Scientist: What is the target, and which sequences are we discussing?

Colleague: It is subunit F of an ATP synthase, the rotary enzyme that makes ATP, from a bacterium of the candidate phyla. The sequence may be only one domain of it.
Target: MSGRALAIVGKRSTVMPFLATGARVVYVRKGECVKTVEDLIEDGMKIIFFTEEFIDELSEILLKYRTQTLPCLIPIPSGRGKTRIAIERIRGVIKKAVGADIFLEER
The binder is a minibinder of 91 residues with four helices.
Starting design: SFIKKLKDVLQLLIILVDIIFEDEDNEEEEQEFLIKIVMLAAALLNGDDDSEEVKKAKKKLKKILKKLKKMAKDADDDEKEMIKASIKILQ

Modelled complex:
């Protein structure tokens, strides 16, 4: 019952420390993430964090829910992050919040 | 809506942590911040806006932002500009 709104999905070694948050932590291996996330969405999860190594596997789900407020599918770092990708993501978030890209949108 | 706002805040915080800890060998400190961000999300989703739990979560958010702002002073010029803009939005 608790943790119905918030889930964290990823490899056991990466996501196990997040048990301390009280969120629903679900361990997955490569190839298991799509079904797990679909099941969590069907269960009514509002926010689903997933470790970023699963981004490619989840690409169709991410595209499907891109324009919807719920569910929120949020990648979290699982090791050495990709700085350039993080910078592009932050520009997108800033653009939404301020209504304009203050760092000049090239595309 | 409240959930859309929360999504934007959480994404921004996670990205800030990723940027700030990019060059450091301290994965443990990065993990601590990520755990605090997820705890913040859990508290805000489960609490009423006026609850003691939500008030405590908002105080923790301010502490997280203060620490990230301090760490950003040591960042590269391009990163500083993005971090400064992000903190302004979160305030």
């Amino acid at each position: 019952m608790s943790g119905r709104a918030l889930a964290i999905v990823g490899k056991r070694s990466t996501v196990m420390p997040f048990l301390a948050t009280g969120a629903r932590v679900v361990y997955v291996r490569k190839g298991e993430c799509v079904k797990t996330v679909e099941d969590l969405i069907e269960d009514g999860m509002k926010i689903i964090f997933f470790t970023e190594e699963f981004i490619d596997e989840l690409s169709e789900i991410l595209l499907k829910y891109r324009t919807q407020t719920l569910p929120c599918l949020i990648p979290i770092p699982s090791g050495r992050g990709k700085t350039r990708i993080a910078i592009e993501r932050i520009r997108g978030v800033i653009k939404k919040a301020v209504g304009a890209d203050i760092f000049l949108e090239e595309r | 809506s409240f959930i859309k706002k929360l999504k934007d805040v959480l994404q921004l915080l996670i990205i800030l942590v990723d940027i700030i800890f990019e060059d450091e060998d301290n994965e443990e400190e990065e993990q601590e911040f990520l755990i605090k961000i997820v705890m913040l999300a859990a508290a805000l989703l489960n609490g009423d806006d006026d609850s003691e739990e939500v008030k405590k979560a908002k105080k923790k958010l301010k502490k997280i932002l203060k620490k990230l702002k301090k760490m950003a002073k040591d960042a590269d010029d391009d990163e500083k500009e993005m971090i400064k803009a992000s903190i302004k939005i979160l305030q």

Scientist: Where does the binder sit, and what kind of evidence is this?

Colleague: It covers a largely greasy face of the target. One target helix offers Pro17, Phe18 and Thr21, the strands offer Leu6, Ile8, Ile47, Phe49 and Cys72 to Pro75, and another helix offers Ala86, Ile90 and Ile94. Arg80, Arg89 and Arg91 add positive charge. The structures are computed, and so is every verdict that a change strengthens, weakens or preserves binding; nothing is measured.

Scientist: The first design combines D18W, A41G and L45W. On binder helix 1, Asp18 lies against the target's Pro77, with its charge near Glu52. On helix 2, Ala41 touches Phe49, and Leu45 meets Ala5, Leu6 and Ile47. What happens?

Colleague: Predicted affinity decreases sharply, so the starting design remains the parent. The model gives no dependable pose, which leaves no new contacts to read. Two bulky tryptophans may be hard to accommodate, but the three substitutions can't be separated.

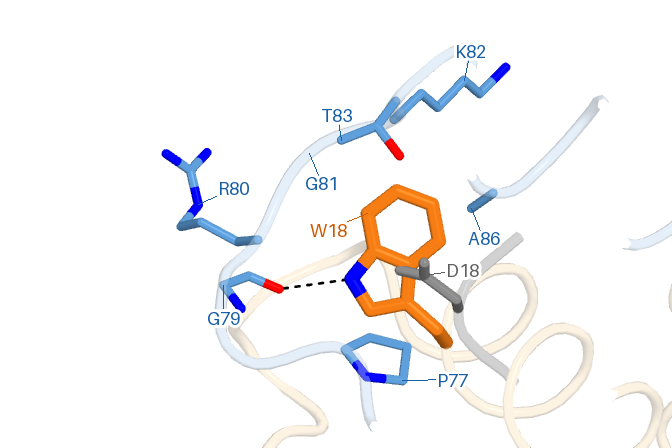
Close-up of D18W near the target's Pro77, Arg80 and Thr83, with the old side chain gray, the new one orange and the target's residues blue. Throughout, dashed lines are the polar contacts of just the one model drawn; some don't hold up in repeat predictions, and the text doesn't count them.

Scientist: Next come E30R and V54L. Glu30, on helix 2, only grazes Pro77, and Val54, on helix 3, has no steady contact with the target.

Colleague: Here predicted affinity increases, and this design becomes the parent. Arg30 now rests against the target's Gly79, while Leu54 still touches nothing steadily. The longer arginine may simply reach the target better, though the two substitutions arrive together.

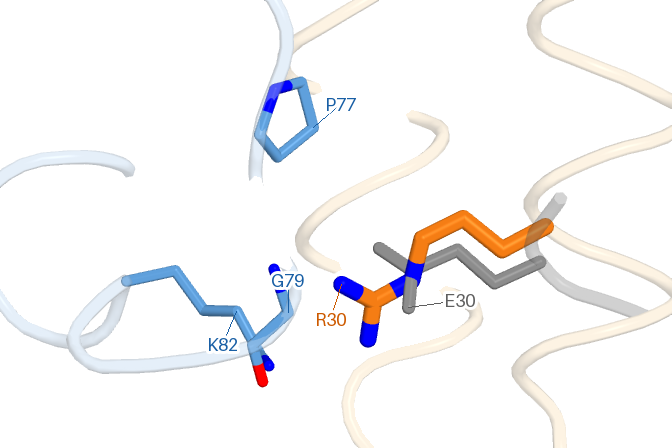
Close-up of E30R near the target's Pro77, Gly79 and Lys82.

Scientist: What about K4S with V38M? Lys4 brushes Thr69 from helix 1. Val38, on helix 2, sits among Leu6, Ile8, Phe18, Thr21 and Phe49.

Colleague: There is a large decrease in predicted affinity, and the parent stays. Again the pose is too uncertain to interpret. Methionine is longer than valine and may not fit among those five residues, but K4S can't be ruled out as a cause.

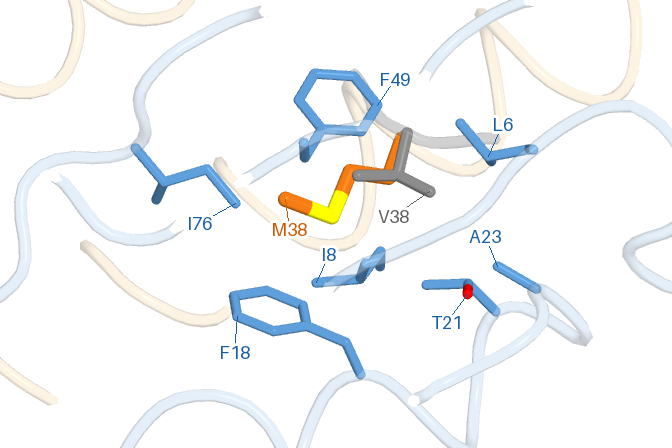
Close-up of V38M near the target's Leu6, Ile8, Phe18, Thr21 and Phe49.

Scientist: The next design carries I3V, L34Y and I35L. Ile3 touches Thr69 from helix 1. On helix 2, Leu34 meets Phe18 and Pro77, and Ile35 meets Pro17, Phe18 and Thr21.

Colleague: Predicted affinity decreases a great deal, so the parent is unchanged. No trustworthy pose comes out, and the contacts can't say which substitution matters. Tyrosine's extra size and polar hydroxyl are one possible cause.

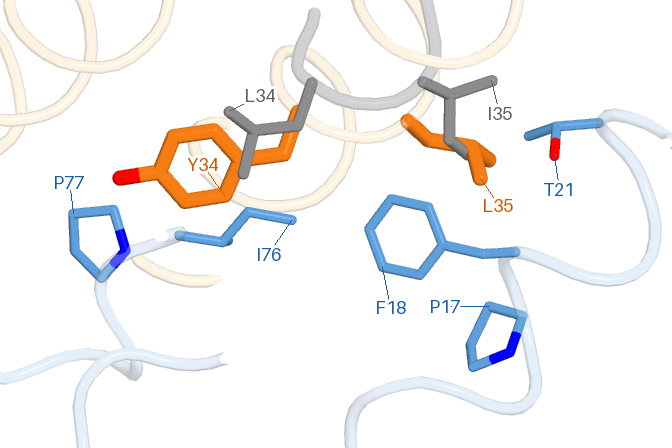
Close-up of L34Y and I35L near the target's Pro17, Phe18, Thr21 and Pro77.

Scientist: Now F2K and I89V. Phe2, on helix 1, has no steady partner, while Ile89, on helix 4, rests on Ile94.

Colleague: Predicted affinity decreases, and the parent is kept. Val89 still meets Ile94 and Lys2 finds no steady partner, so the contacts at these positions don't explain the loss. Valine's smaller greasy surface may contribute.

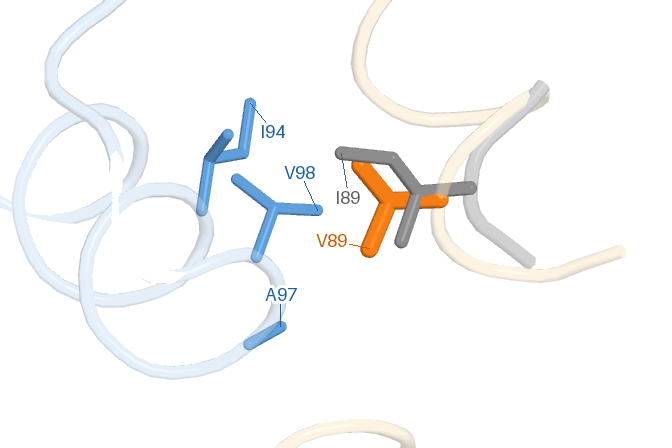
Close-up of I89V near the target's Ile94, Ala97 and Val98.

Scientist: How does I3F fare alongside K7R and S51P? Ile3 touches Thr69 and Lys7 touches Cys72, both from helix 1. Ser51, on helix 3, contacts nothing steadily.

Colleague: Predicted affinity increases, giving a new parent. Phe3 reaches Lys46 and Leu70. The Arg7 side chain hydrogen-bonds to the backbone of Gln68 and Thr69 and keeps Cys72, while Pro51 remains without a partner. The larger aromatic ring and the added hydrogen bonds are both plausible reasons, and nothing here separates them.

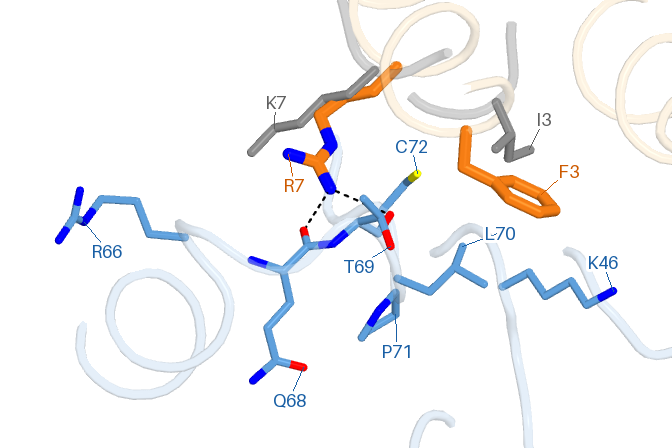
Close-up of K7R and I3F near the target's Lys46, Gln68, Thr69, Leu70 and Cys72.

Scientist: Then I35N and L44F, both on helix 2. Ile35 lies against Pro17, Phe18 and Thr21; Leu44 has no steady contact.

Colleague: This design too is predicted to bind more tightly: predicted affinity increases, and it becomes the parent. The Asn35 side chain hydrogen-bonds to the backbone of Pro17 and keeps Thr21, though it gives up Phe18. Phe44 now meets Phe103. A polar side chain can satisfy exposed backbone and an aromatic one can add greasy contact, but the credit is shared.

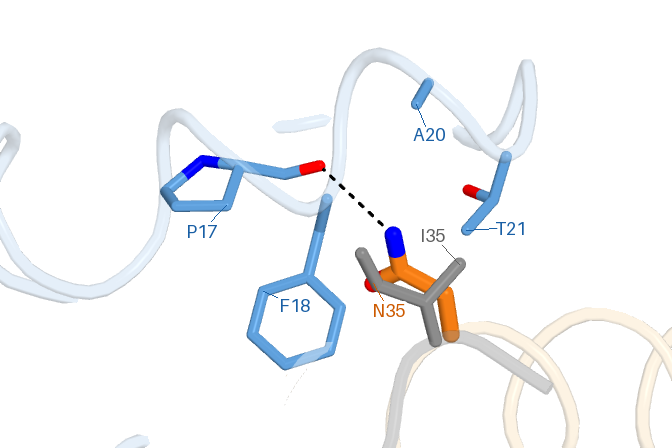
Close-up of I35N near the target's Pro17, Phe18 and Thr21.

Scientist: What do A41M, A85Y and I89Y do together? Ala41 touches Phe49 from helix 2. On helix 4, Ala85 grazes Ile94 and Ile89 rests on it.

Colleague: Predicted affinity decreases strongly, and the parent holds its place. Met41 trades Phe49 for Leu6 and Ile47, Tyr85 settles on Ile94, and Tyr89 moves to Val98. Arg7 also loses its hydrogen bond to Thr69. Three larger side chains may disturb the fit even while making contacts of their own.

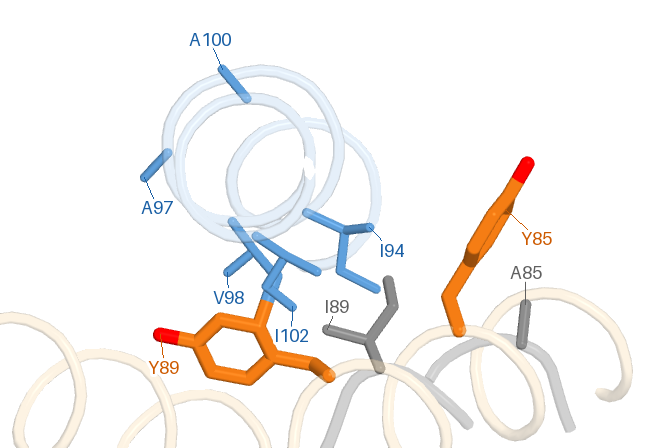
Close-up of I89Y and A85Y near the target's Ile94, Val98 and Ile102.

Scientist: Consider S1Q, F3M and L6F. Ser1 grazes Thr69, Phe3 covers Lys46, Thr69 and Leu70, and Leu6 skims Ile47 and Phe103.

Colleague: Predicted affinity decreases, so the parent stays. Met3 keeps only passing contact with Thr69 and Leu70, Phe6 has no steady partner, and Gln1 behaves like Ser1. Losing the aromatic ring at position 3 is a reasonable suspect, but not an isolated one.

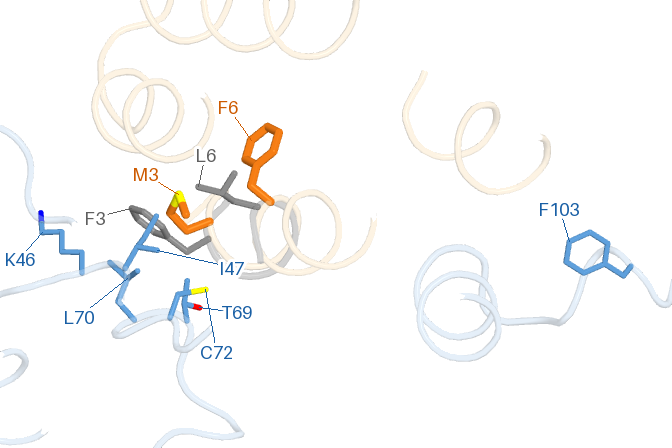
Close-up of F3M and L6F near the target's Lys46, Ile47, Thr69, Leu70 and Phe103.

Scientist: And I19S, A41I and S86E? Ile19, on helix 1, lies against Ala86, Ile87 and Ile90. Ala41 touches Phe49, and Ser86, on helix 4, grazes Ile90 and Ile94.

Colleague: The drop in predicted affinity is large, and the parent survives. Ser19 and Glu86 have no steady contact, whereas Ile41 keeps Phe49 and adds Leu6. Small, polar serine probably can't replace isoleucine's greasy contact, though the other two substitutions may also hurt.

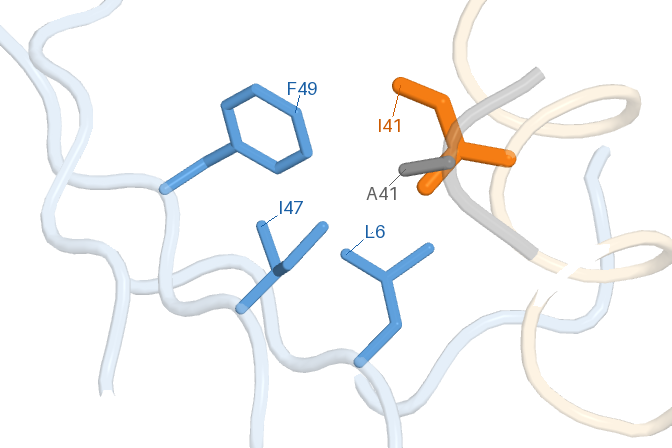
Close-up of A41I near the target's Leu6, Ile47 and Phe49.

Scientist: Now two helix 4 substitutions, A85D and L90M. Ala85 grazes Ile94, and Leu90 grazes Leu104.

Colleague: Predicted affinity is essentially unchanged, so the parent is retained. Both residues lose their passing contacts, which were probably too slight to matter much.

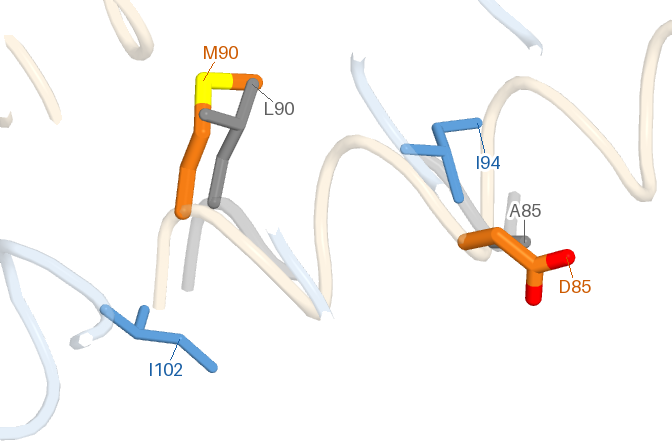
Close-up of L90M and A85D near the target's Ile94 and Ile102.

Scientist: What about E24D and Q31M? Glu24, in a loop, forms a salt bridge with Arg80. Gln31, on helix 2, touches Pro17 and Phe18.

Colleague: Predicted affinity decreases, and the parent remains. Asp24 only grazes Arg80, its salt bridge gone, while Met31 keeps both of its partners. The contacts alone don't settle which substitution is responsible.

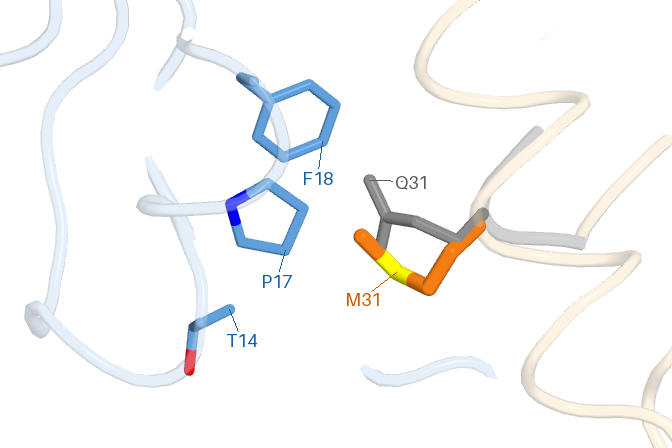
Close-up of Q31M near the target's Thr14, Pro17 and Phe18.

Scientist: I14S comes with D78E. Ile14, on helix 1, meets Phe49 and Pro77; Asp78, on helix 4, has no steady partner.

Colleague: Predicted affinity holds level, and the parent is not replaced. Ser14 merely skims the stretch from Ile74 to Pro77, but Glu78 forms a salt bridge with Arg91. That attraction between opposite charges may offset the lost greasy contact.

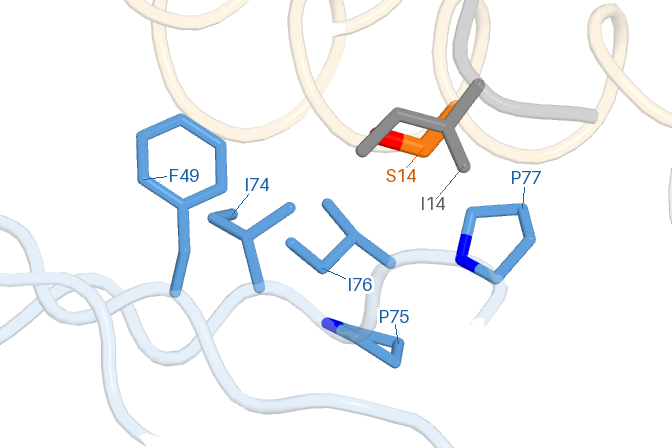
Close-up of I14S near the target's Phe49, Ile74, Pro75 and Pro77.

Scientist: Then Q11R, E24R and S86H. Gln11, on helix 1, grazes Leu73 and Ile74, Glu24 pairs with Arg80, and Ser86 grazes Ile90 and Ile94.

Colleague: No real change in predicted affinity, so the parent carries on. The pose shifts: Arg11 settles on Ile74, His86 reaches Ile94 and Val98, and Arg24 loses its partner, as expected for a positive charge facing Arg80. Gains elsewhere may balance that loss.

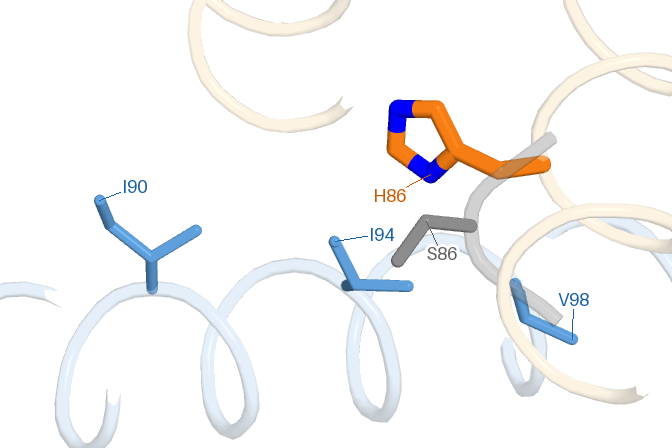
Close-up of S86H near the target's Ile90, Ile94 and Val98.

Scientist: E22S and L45I are next. Glu22, on helix 1, hydrogen-bonds to Thr83, and Leu45 lies against Ala5, Leu6, Lys46 and Ile47.

Colleague: Predicted affinity stays about the same, as does the parent. Ser22 hydrogen-bonds to Arg80 through its own backbone, and Ile45 keeps Ala5 and Ile47. Isoleucine is about as greasy as leucine, which may be why it is tolerated.

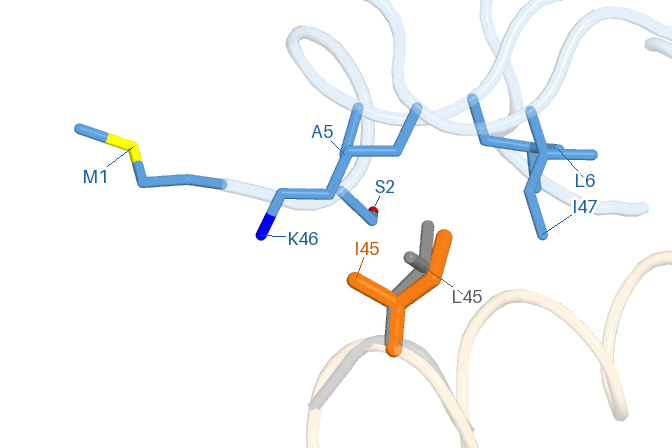
Close-up of L45I near the target's Ala5, Leu6, Lys46 and Ile47.

Scientist: Does E24S with M82A matter? Glu24 has its salt bridge to Arg80; Met82, on helix 4, covers Ile87, Ile90 and Arg91.

Colleague: Predicted affinity is preserved, and the parent stays. Ser24 has no steady partner, and Ala82 only brushes Ile90 and Phe103. The contacts don't explain why so much can be lost without a predicted cost.

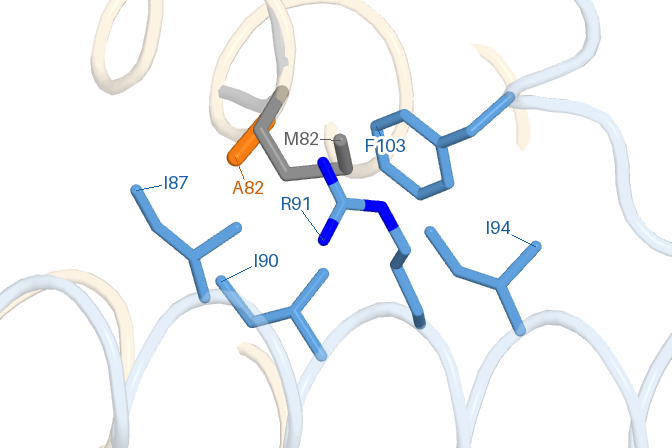
Close-up of M82A near the target's Ile87, Ile90, Arg91 and Phe103.

Scientist: I19V, N46A and S86A? Ile19 touches Ala86, Ile87 and Ile90, Asn46 touches nothing steadily, and Ser86 grazes Ile90 and Ile94.

Colleague: Predicted affinity barely moves, leaving the parent in place. Val19 keeps Ala86 and Ile90, Ala86 of the binder still grazes the same pair, and Ala46 has no partner. Valine, unlike serine, remains greasy, which plausibly protects this spot.

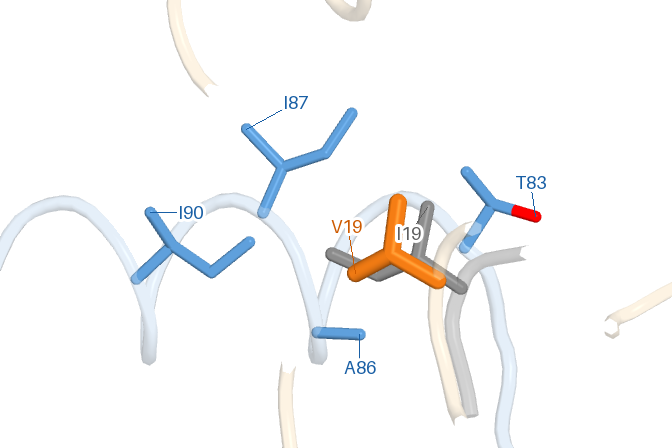
Close-up of I19V near the target's Thr83, Ala86, Ile87 and Ile90.

Scientist: Next, E24R and E79W. Glu24 again pairs with Arg80, and Glu79, on helix 4, lies on Ile87.

Colleague: Predicted affinity is much the same, so the parent stands. Arg24 has no steady contact, and Trp79 stays on Ile87. The tryptophan's extra size brings no new steady partner, which may be why it brings no gain.

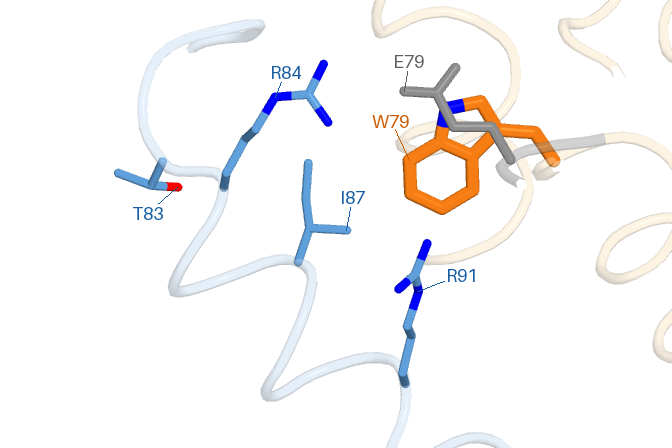
Close-up of E79W near the target's Thr83, Ile87 and Arg91.

Scientist: And R7K with I15E, both on helix 1? Arg7 hydrogen-bonds to the backbone of Gln68 and Thr69 and touches Cys72; Ile15 lies on Arg89 and Ile90.

Colleague: Predicted affinity is again about equal, and the parent is kept. Lys7 loses the hydrogen bonds but touches Cys72 and Ile74. Glu15 keeps both partners and adds a salt bridge with Arg89, an opposite-charge pairing that may compensate.

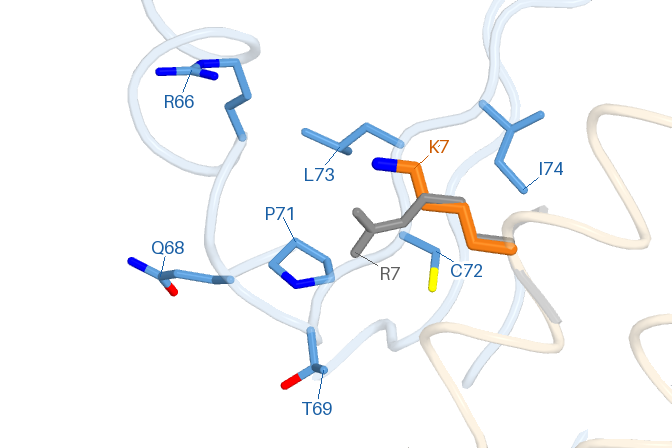
Close-up of R7K near the target's Gln68, Thr69, Cys72 and Ile74.

Scientist: So which design is best overall?

Colleague: The one that introduced I35N and L44F. It also carries E30R, V54L, I3F, K7R and S51P, and its predicted affinity is far higher than the starting design's.
Best design: SFFKKLRDVLQLLIILVDIIFEDEDNEEERQEFLNKIVMLAAAFLNGDDDPEELKKAKKKLKKILKKLKKMAKDADDDEKEMIKASIKILQ

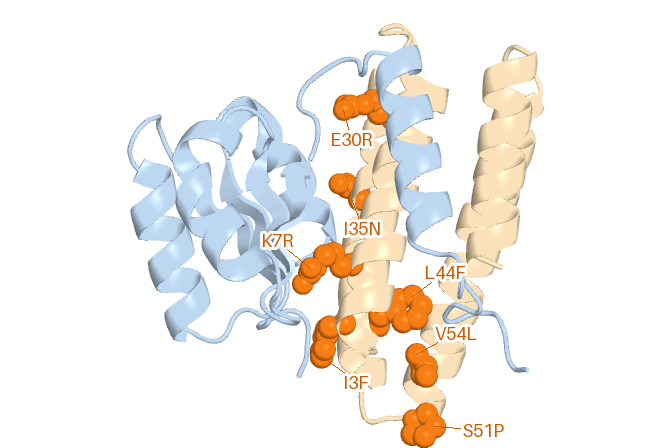
The whole final complex, with the target pale blue, the binder pale orange and the side chains that differ from the start shown as orange spheres.

Scientist: What does this target want from a binder?

Colleague: The predictions favor a greasy core on helices 1 and 2. Position 19 should stay greasy: valine is tolerated, while serine appears in a much weaker design. Position 45 accepts leucine or isoleucine. Positions 38 and 41 seem to want their small valine and alanine, since every replacement tried there falls in a design with a large predicted loss, though always in company.

Around that core, the predictions favor phenylalanine at 3 and 44, arginine at 30, and asparagine at 35 to meet the backbone of Pro17. Position 7 suits a positive side chain, arginine or lysine. On helix 4, isoleucine at 89 looks worth keeping, as both valine and tyrosine appear in weaker designs.

Scientist: And what should be avoided?

Colleague: Bulk forced into the core, and small polar residues at 19. Don't overvalue a single contact, either. The salt bridge from Glu24 to Arg80 looks dispensable, because serine or arginine there leaves predicted affinity level. That shifts suspicion for the E24D and Q31M design toward Q31M, without proving it. Positions 14, 15 and 82 also tolerate change, at least with the partners tried.